# Side-chain replacements in a minibinder against a Bacilli deaminase-reductase domain protein

The target was a bacterial bifunctional deaminase-reductase C-terminal domain-containing protein from Bacilli.

Target sequence: MNKPYRVICHMGMSIDGRVAGAFLGSQQFGPYGKAYEETLQAYASDNWICGRVTFEEHITFGNKADLSAYPEEAIPGEDYLHPAAFSSYAIAVDPEGKLGWQTNVIGDEYPERKGDHIVAILSEAVSDRHLAHLREIGVSYLFAGESKPLSMKVALDKLHKHFGIETFMLLGGGFVNGAFASEGLVDEISLIIAPLVEGVSNSVSLFEYGNSLDQSIRQFRLDKFERIGPDGIRLTYLSNRDA

Starting minibinder: MTRDELFEELKRFVEENPEIFERYLRTGKAGKFVLEVVKFGRRNFSKEASHFQVYGVAKELFEYLIRLAS

Predicted structure:
């Protein structure tokens, strides 16, 4: 059955398959970080998905909401949609409600995405105080399960239904990538491979299934490859069902 | 732009806006400091440096300033 949307996973990584760590900020990664940004812009998608850790490290910087300002009152167990219309979305998979949102749109911390409306994908186990906070600042949220692991298919179906989204850029990290891949939801993989070895034990790889229910091996077909500068590579893989 | 050049630009920003690091010293809120530096770097140097580099250098600057204050 064809789904009404595509999921494109776009990542920069080291030769040893790492997608997080200090090497991303190194001088040596600089040209490949630019290639990553240029390739992402060429997809021209208005919508992107990251996991909680990636948002925390790159967007919220570990800032937390002060939930003590909200009473312990029941919030309806239903999805919340901001009443305004938006044309582009920043989607955070945040099952436990750990991100400390302070606004409902992306700002100058990510200028290429400034104005993207923030949508949180939550479990139903998230506290009523957290939901109250999101409602007050106007962050939309959608439930995709009672607890971890969430259903990425439910999340995508709701995002398509409520916001008309037909293309999702899946931008990491490795665990959220794995959650989508384990459900067979990734249609295209776009990689920037920097000519670097990180070498850190237990660093996060491109796809981490973690505790996902389906641990099936997923097969892709090479679509395109090209050299980036003297020693880097850009690769594109397509899901076999899209061929 | 080299990583060293970006570091000096972000350092100058903090030197010109000393209340940002002083607020960290009072509150302990490292994320608010890093956010302000990243906003400046991304707004001014997004064509010259990737977001990865701006984030990495902003964290390095924070660590540098912590060492100076200790």
């Amino acid at each position: 059955m064809n789904k009404p949307y595509r999921v494109i996973c776009h990542m920069g990584m080291s030769i040893d398959g790492r997608v997080a760590g200090a090497f991303l900020g190194s001088q040596q990664f600089g040209p490949y970080g630019k290639a990553y940004e240029e390739t992402l812009q060429a997809y021209a998608s208005d919508n992107w998905i990251c996991g909680r850790v990636t948002f925390e490290e790159h967007i919220t910087f570990g800032n937390k909401a002060d939930l003590s300002a909200y009473p312990e009152e029941a919030i309806p167990g239903e999805d919340y949609l901001h009443p305004a219309a938006f044309s582009s979305y920043a989607i955070a998979v945040d099952p436990e409600g750990k991100l400390g949102w302070q606004t409902n749109v992306i700002g100058d911390e990510y200028p290429e995405r400034k104005g993207d409306h923030i949508v949180a994908i939550l479990s139903e186990a998230v506290s009523d105080r957290h939901l109250a906070h999101l409602r007050e600042i106007g962050v939309s949220y959608l439930f995709a399960g009672e607890s971890k692991p969430l259903s990425m298919k439910v999340a995508l179906d709701k995002l398509h239904k409520h916001f008309g989204i037909e293309t999702f850029m899946l931008l990491g990290g490795g665990f959220v990538n794995g959650a989508f891949a384990s459900e067979g939801l990734v249609d295209e993989i776009s990689l920037i491979i920097a000519p670097l070895v990180e070498g850190v034990s237990n660093s996060v790889s491109l796809f981490e299934y973690g505790n996902s229910l389906d641990q099936s091996i997923r097969q892709f077909r090479l679509d395109k490859f090209e050299r980036i500068g003297p020693d880097g590579i850009r690769l594109t893989y397509l899901s076999n069902r899209d061929a | 732009m080299t990583r060293d050049e970006l570091f000096e630009e972000l350092k100058r920003f903090v030197e010109e806006n000393p209340e940002i690091f002083e607020r960290y010293l009072r509150t302990g809120k490292a994320g608010k400091f890093v956010l302000e530096v990243v906003k400046f770097g991304r707004r001014n140097f997004s064509k010259e440096a990737s977001h990865f580099q701006v984030y990495g250098v902003a964290k390095e600057l924070f660590e540098y300033l912590i060492r100076l204050a200790s």

All structures and outcomes here came from computed predictions, not from measured binding.

## R42Y

The first variant put tyrosine in place of R42, a residue in the binder's third helix that lay against the target's P111 and formed a salt bridge with E112. The modelled interface deteriorated relative to the starting design, which remained the template for further replacements. The variant could not be placed reliably on the target, perhaps because neutral tyrosine cannot supply the charge that paired with E112.

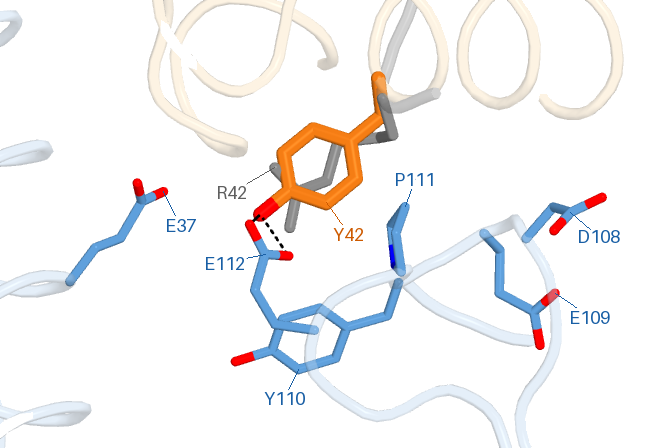
R42Y, with the old side chain in gray, the new one in orange, and target residues including P111 and E112 in blue. These views use one predicted model apiece and draw its polar contacts as dashes; a bond that most other predictions lack is treated as absent in the text.

## V38L, F52N and Y55T

Binder V38 touched the target's F61. In the binder's fourth helix, F52 nestled among target L24, F29, G33 and Y36, while Y55 leaned on target H58 and F61 and hydrogen-bonded to the backbone of H58 and E109. Replacing all three made the modelled interface deteriorate sharply, and no dependable pose emerged. Trading aromatic rings for small polar groups probably cost hydrophobic packing, though no single replacement could be blamed.

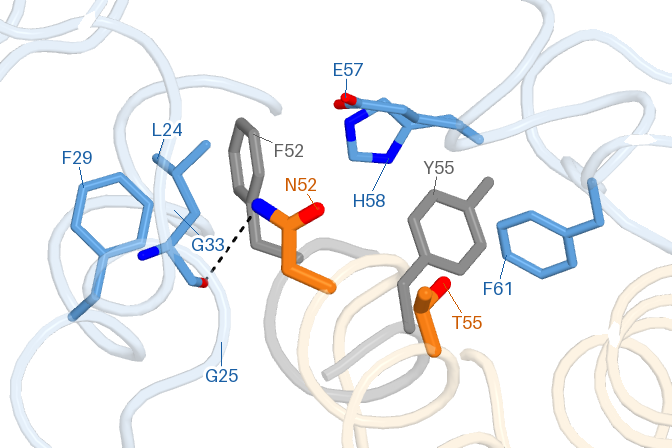
F52N and Y55T, with target residues including L24, F29, H58 and F61.

## K47Y

At the end of the binder's third helix, K47 only grazed the target's K34. With tyrosine there, the modelled interface deteriorated. The binder's placement became uncertain, which the lysine's faint contact did little to explain.

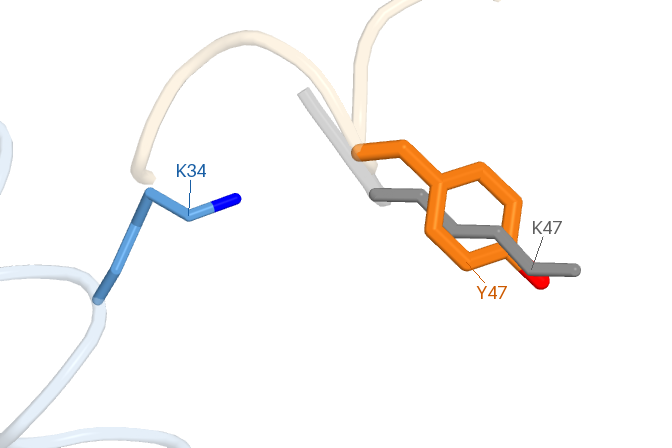
K47Y beside the target's K34.

## L35F

Binder L35, in the third helix, rested on the target's F61. Phenylalanine in its place caused the modelled interface to deteriorate. There was no trustworthy pose to inspect, but a bulky, rigid ring may have fitted poorly beside F61.

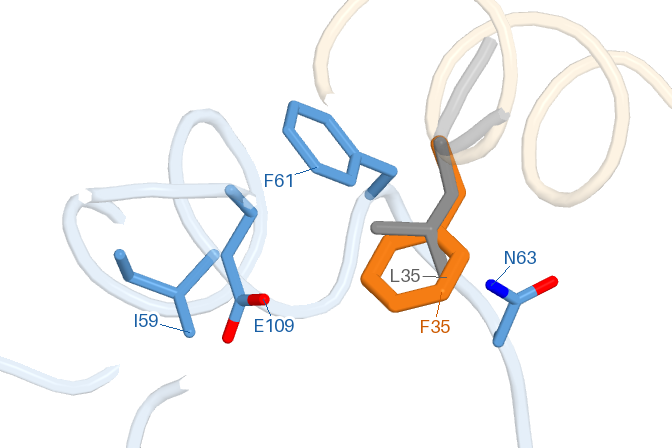
L35F with the target's I59, F61, N63 and E109.

## S50Q

This variant introduced glutamine at S50, a binder loop residue lying against the target's G33 and K34. A large deterioration of the modelled interface followed, leaving the complex poorly defined. Glycine lets a partner come very close to a helix, so the space over G33 may have suited serine and excluded a longer side chain.

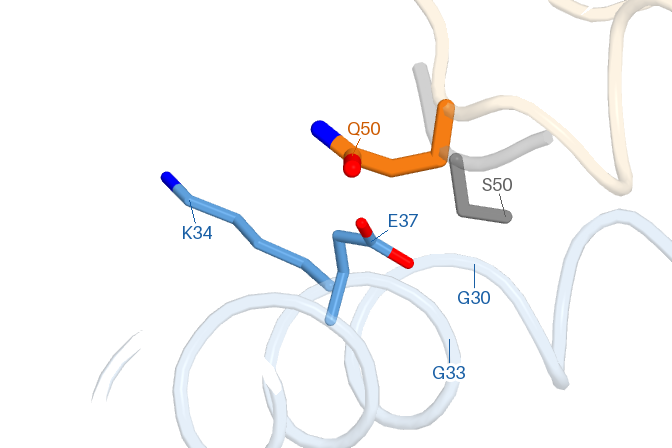
S50Q with the target's G30, G33, K34 and E37.

## K47Q

Binder K47, with its glancing contact to target K34, was next replaced by glutamine. The modelled interface deteriorated. Yet the backbone of Q47 hydrogen-bonded to K34, binder Q53 reached target G30, and binder Y55 bonded to the backbone of target E57. These gains did not explain the result. Since tyrosine also fared worse here, the lysine's positive charge may have mattered.

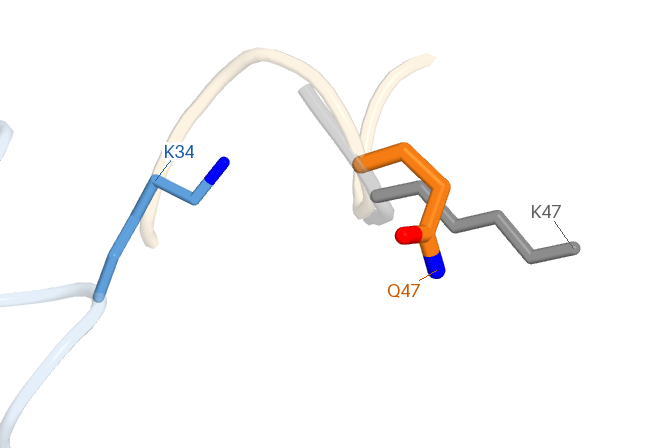
K47Q beside the target's K34.

## R3G

R3, in the binder's first helix, lay along target S26 and Q27. Its side chain hydrogen-bonded to the backbone of target G25, and its own backbone bonded to Q27. Cutting it back to glycine made the modelled interface deteriorate. The prediction settled on no clear arrangement, suggesting that the arginine helped anchor this helix.

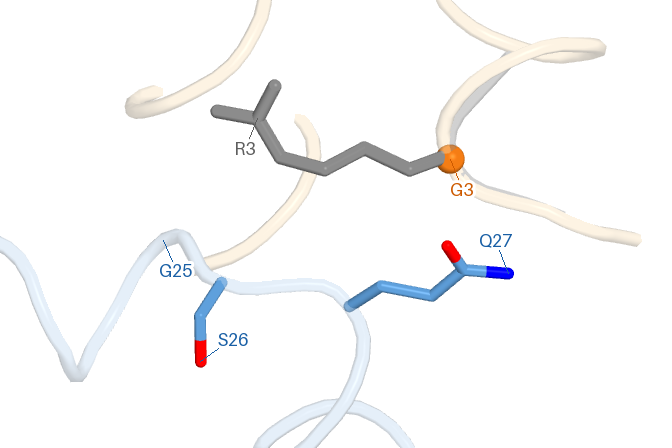
R3G with the target's G25, S26 and Q27.

## L35I, V38K and H51N

Binder L35 and V38 both contacted target F61, while H51, in the fourth helix, touched target Y36 and hydrogen-bonded to E37. When all three were replaced, the modelled interface deteriorated severely, and the new contacts could not be read with confidence. A charged lysine against F61, a shorter side chain at 51 or isoleucine's branching in a helix could each have contributed.

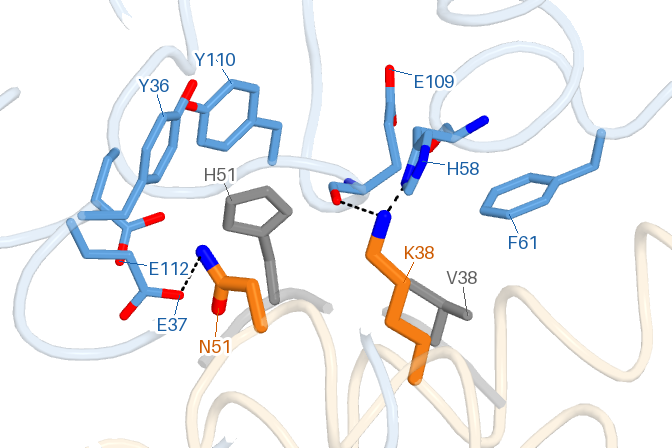
H51N and V38K, with target residues including Y36, E37 and F61.

## K32Q

In the binder's third helix, K32 used only its backbone to hydrogen-bond to the target's N63. Glutamine here improved the modelled interface, and this variant became the template.

Q32 kept the backbone bond, settled against N63 and added side-chain hydrogen bonds to target N63 and Q102. An amide can both donate and accept hydrogen bonds, which plausibly suited these neighbours. Binder Q53 also met target G30, and binder Y55 bonded to the backbone of target E57, although the same gains had not rescued K47Q.

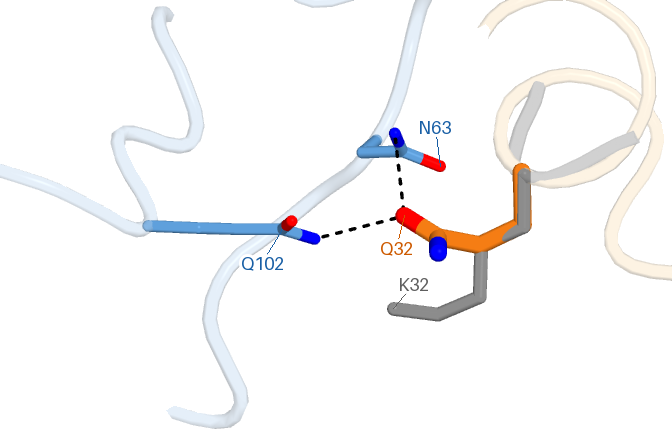
K32Q with the target's N63 and Q102.

## Q53M

Methionine then replaced Q53, which sat in the binder's fourth helix against target G30. The modelled interface improved, so Q53M joined K32Q in the template. M53 merely brushed target L24, G25, S26, Q27 and G30. A flexible, nonpolar side chain may have been easier to shield from water there, but such light contacts offered no firm explanation.

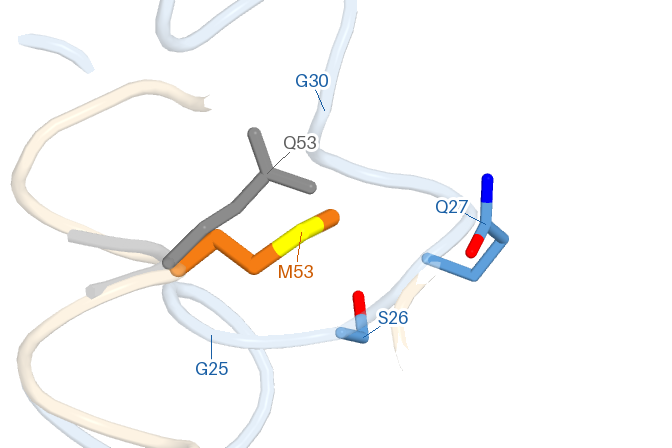
Q53M with the target's G25, S26, Q27 and G30.

## L35E, A49V and Y55V

In this template, binder L35 touched target F61 and E109, binder loop residue A49 skimmed target K34, and binder Y55 lay against target E57, H58 and F61. Together, the replacements improved the modelled interface, and all three were carried forward.

E35 and V55 both stayed on F61, and V49 still skimmed K34. E35 also hydrogen-bonded to target N63, despite sitting near the like charge of E109. Binder H51 gave up target Y36 and its side-chain bond to E37, instead resting on H58 and bonding to the backbone of H58 and E109. Binder S50 lost touch with K34. The smaller valine may have let H51 reach backbone groups that Y55 had originally engaged, but no replacement was tested alone.

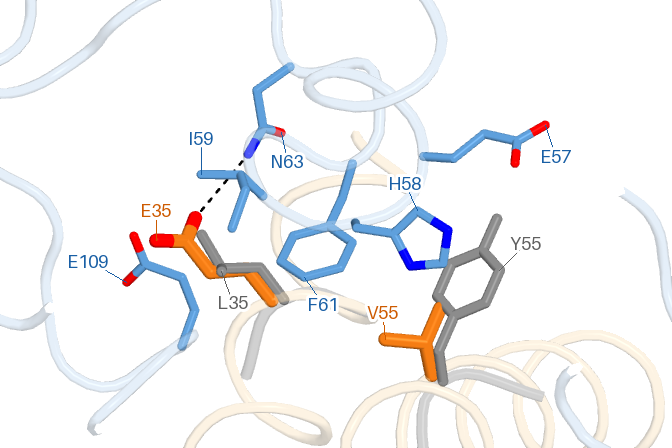
L35E and Y55V, with target residues including H58, F61, N63 and E109.

## Q32T

By this point, binder Q32 retained only its backbone hydrogen bond to target N63. Threonine left the modelled interface essentially unchanged, and the template kept glutamine. T32 preserved that bond and added one from its hydroxyl to N63, suggesting that either neutral polar side chain could serve.

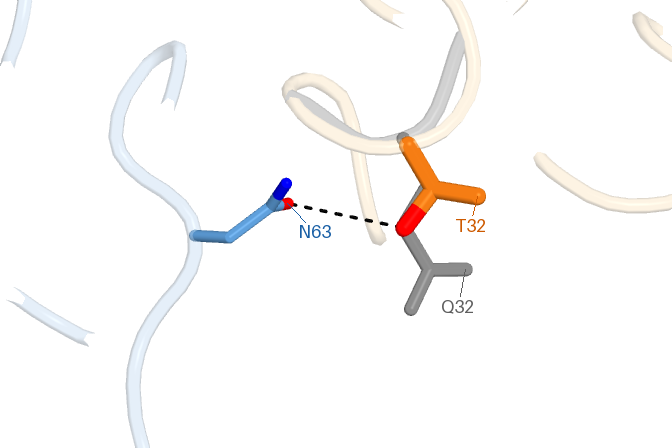
Q32T beside the target's N63.

## F52Y

This replacement added a hydroxyl to binder F52, whose ring was surrounded by target L24, F29, G33, Y36 and H58. The modelled interface deteriorated.

Y52 held on to only L24 and H58. Binder M53 gained contact with target G25, but R3 no longer packed against target Q27, S50 left target G33, and S46 lost its backbone bond to target K34. The largely nonpolar pocket probably could not house the hydroxyl without shifting the binder.

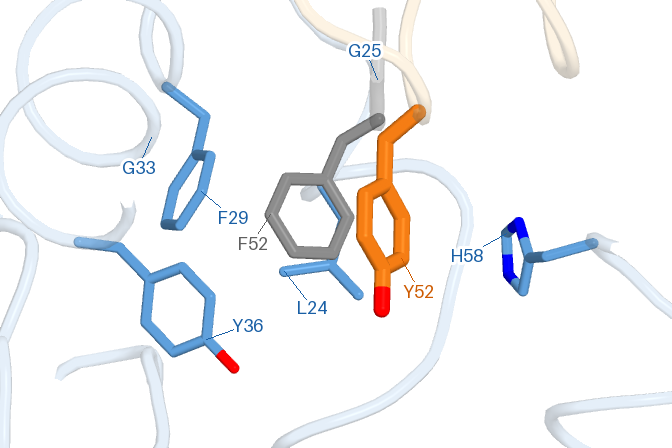
F52Y with target residues including L24, F29, Y36 and H58.

## G31L

G31, in the binder's third helix, made only faint contact with target F61 and N63. With leucine in its place, the modelled interface deteriorated badly. L31 pressed against target F61 and G62, and binder H51 gained a hydrogen bond to target H58. However, binder Q32 lost its backbone bond to N63 and binder V34 came off F61. The added bulk seems to have wedged apart surfaces that glycine had allowed to meet.

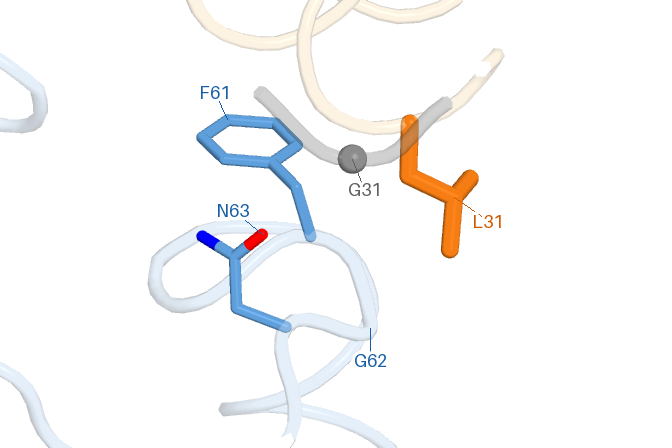
G31L with the target's F61, G62 and N63.

## G56A

Binder G56, in the fourth helix, had no consistent contact with the target. The modelled interface held steady when it became alanine, and the template stayed as it was. The new methyl group touched target G25, apparently fitting without adding much.

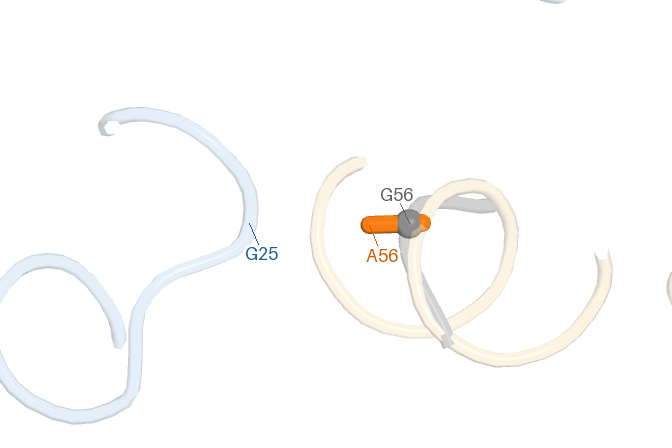
G56A beside the target's G25.

## K59Y

Further along that helix, binder K59 hydrogen-bonded to the backbone of target E57. Tyrosine made no appreciable difference to the modelled interface and was not kept. Y59 made an equivalent bond, which may have been enough, even though binder H51 lost its contact with target Y110 and its bonds to the backbone of H58 and E109.

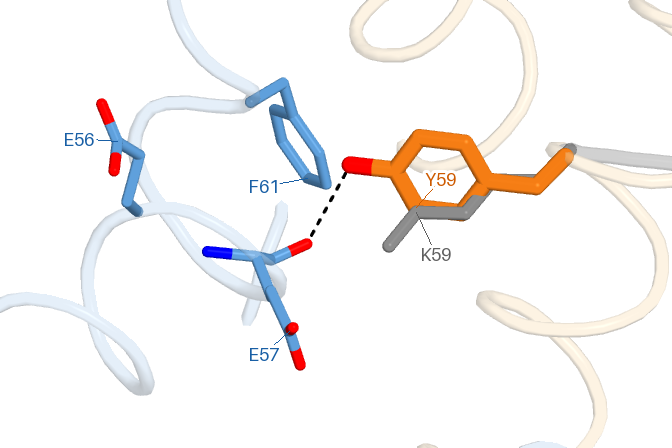
K59Y with the target's E56, E57 and F61.

## K59R

The same binder lysine, bonded to the backbone of target E57, was also replaced by arginine. The modelled interface neither improved nor deteriorated, so lysine stayed. R59 maintained the bond, while binder H51 lost its link to the backbone of target E109. Position 59 appeared to accept various long hydrogen-bond donors, charged or not.

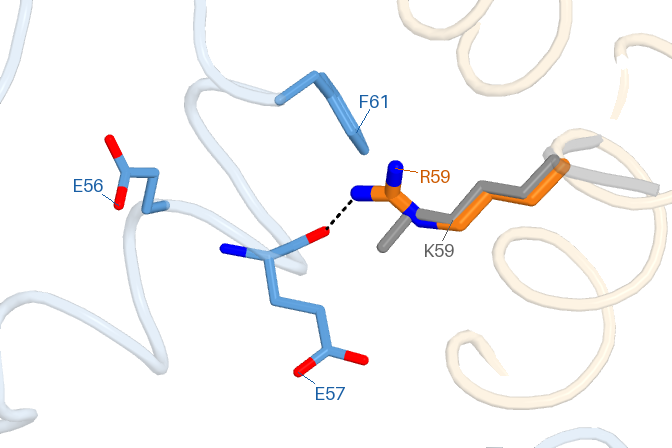
K59R with the target's E56, E57 and F61.

## R3D

Aspartate replaced binder R3, which still lay along target S26 and Q27 and hydrogen-bonded to G25 and Q27. The modelled interface deteriorated steeply. D3 touched only Q27, and the hydrogen bonds were gone. Like glycine, aspartate lacks arginine's reach and side-chain donors, and its negative charge may also have been unwelcome near the target's backbone oxygens.

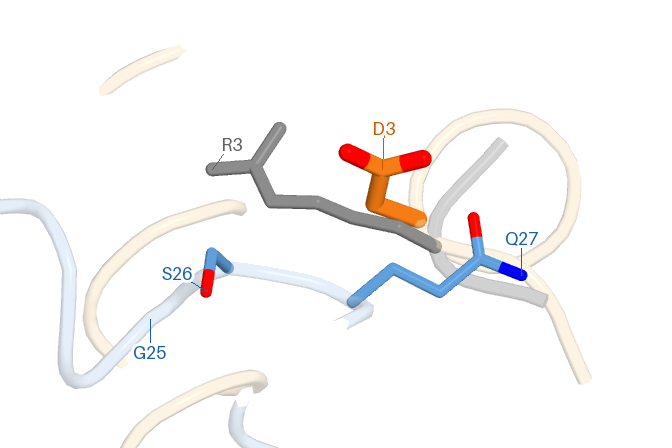
R3D with the target's G25, S26 and Q27.

## K32Q, L35E, A49V, Q53M and Y55V together

The best-ranked design carried these five replacements. Its modelled interface was greatly improved over the start and was predicted with confidence.

Final minibinder: MTRDELFEELKRFVEENPEIFERYLRTGKAGQFVEEVVKFGRRNFSKEVSHFMVVGVAKELFEYLIRLAS

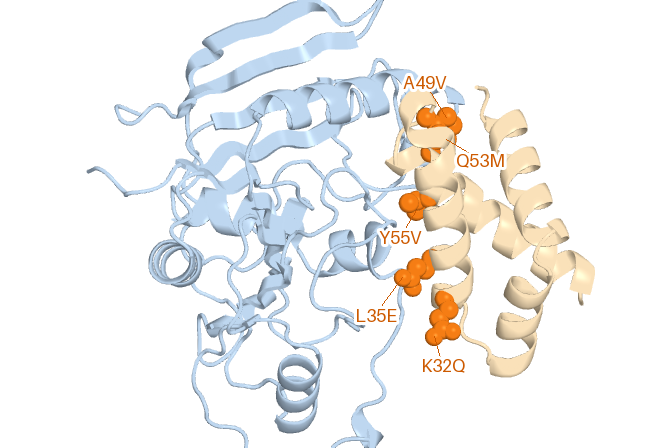
The whole final complex, with the target in pale blue, the binder in pale orange and the side chains that differ from the start as orange spheres.

## What this target wants from a binder

The predictions favored phenylalanine at binder position 52, in the pocket lined by target L24, F29 and Y36, and arginine at 3, along target G25 to Q27. Binder V34, E35, V38 and V55 surrounded target F61, while binder H51 bonded to the target's backbone nearby. E35 and V55 were supported only as a set with V49.

Around this core, the favored design paired binder R42 and R43 with target E112 and D108, respectively, though only R42 was tested. The models also preferred a neutral polar residue at binder position 32 facing target N63, methionine at 53 and lysine at 47. Positions 56 and 59 tolerated the replacements tried.

The predictions argued against bulk at binder positions 31 and 50, phenylalanine at 35, a hydroxyl on the ring at 52, and loss of the arginine at 3 or 42. They tended to favor preserving the close fit at these sites over adding contacts that disturbed it.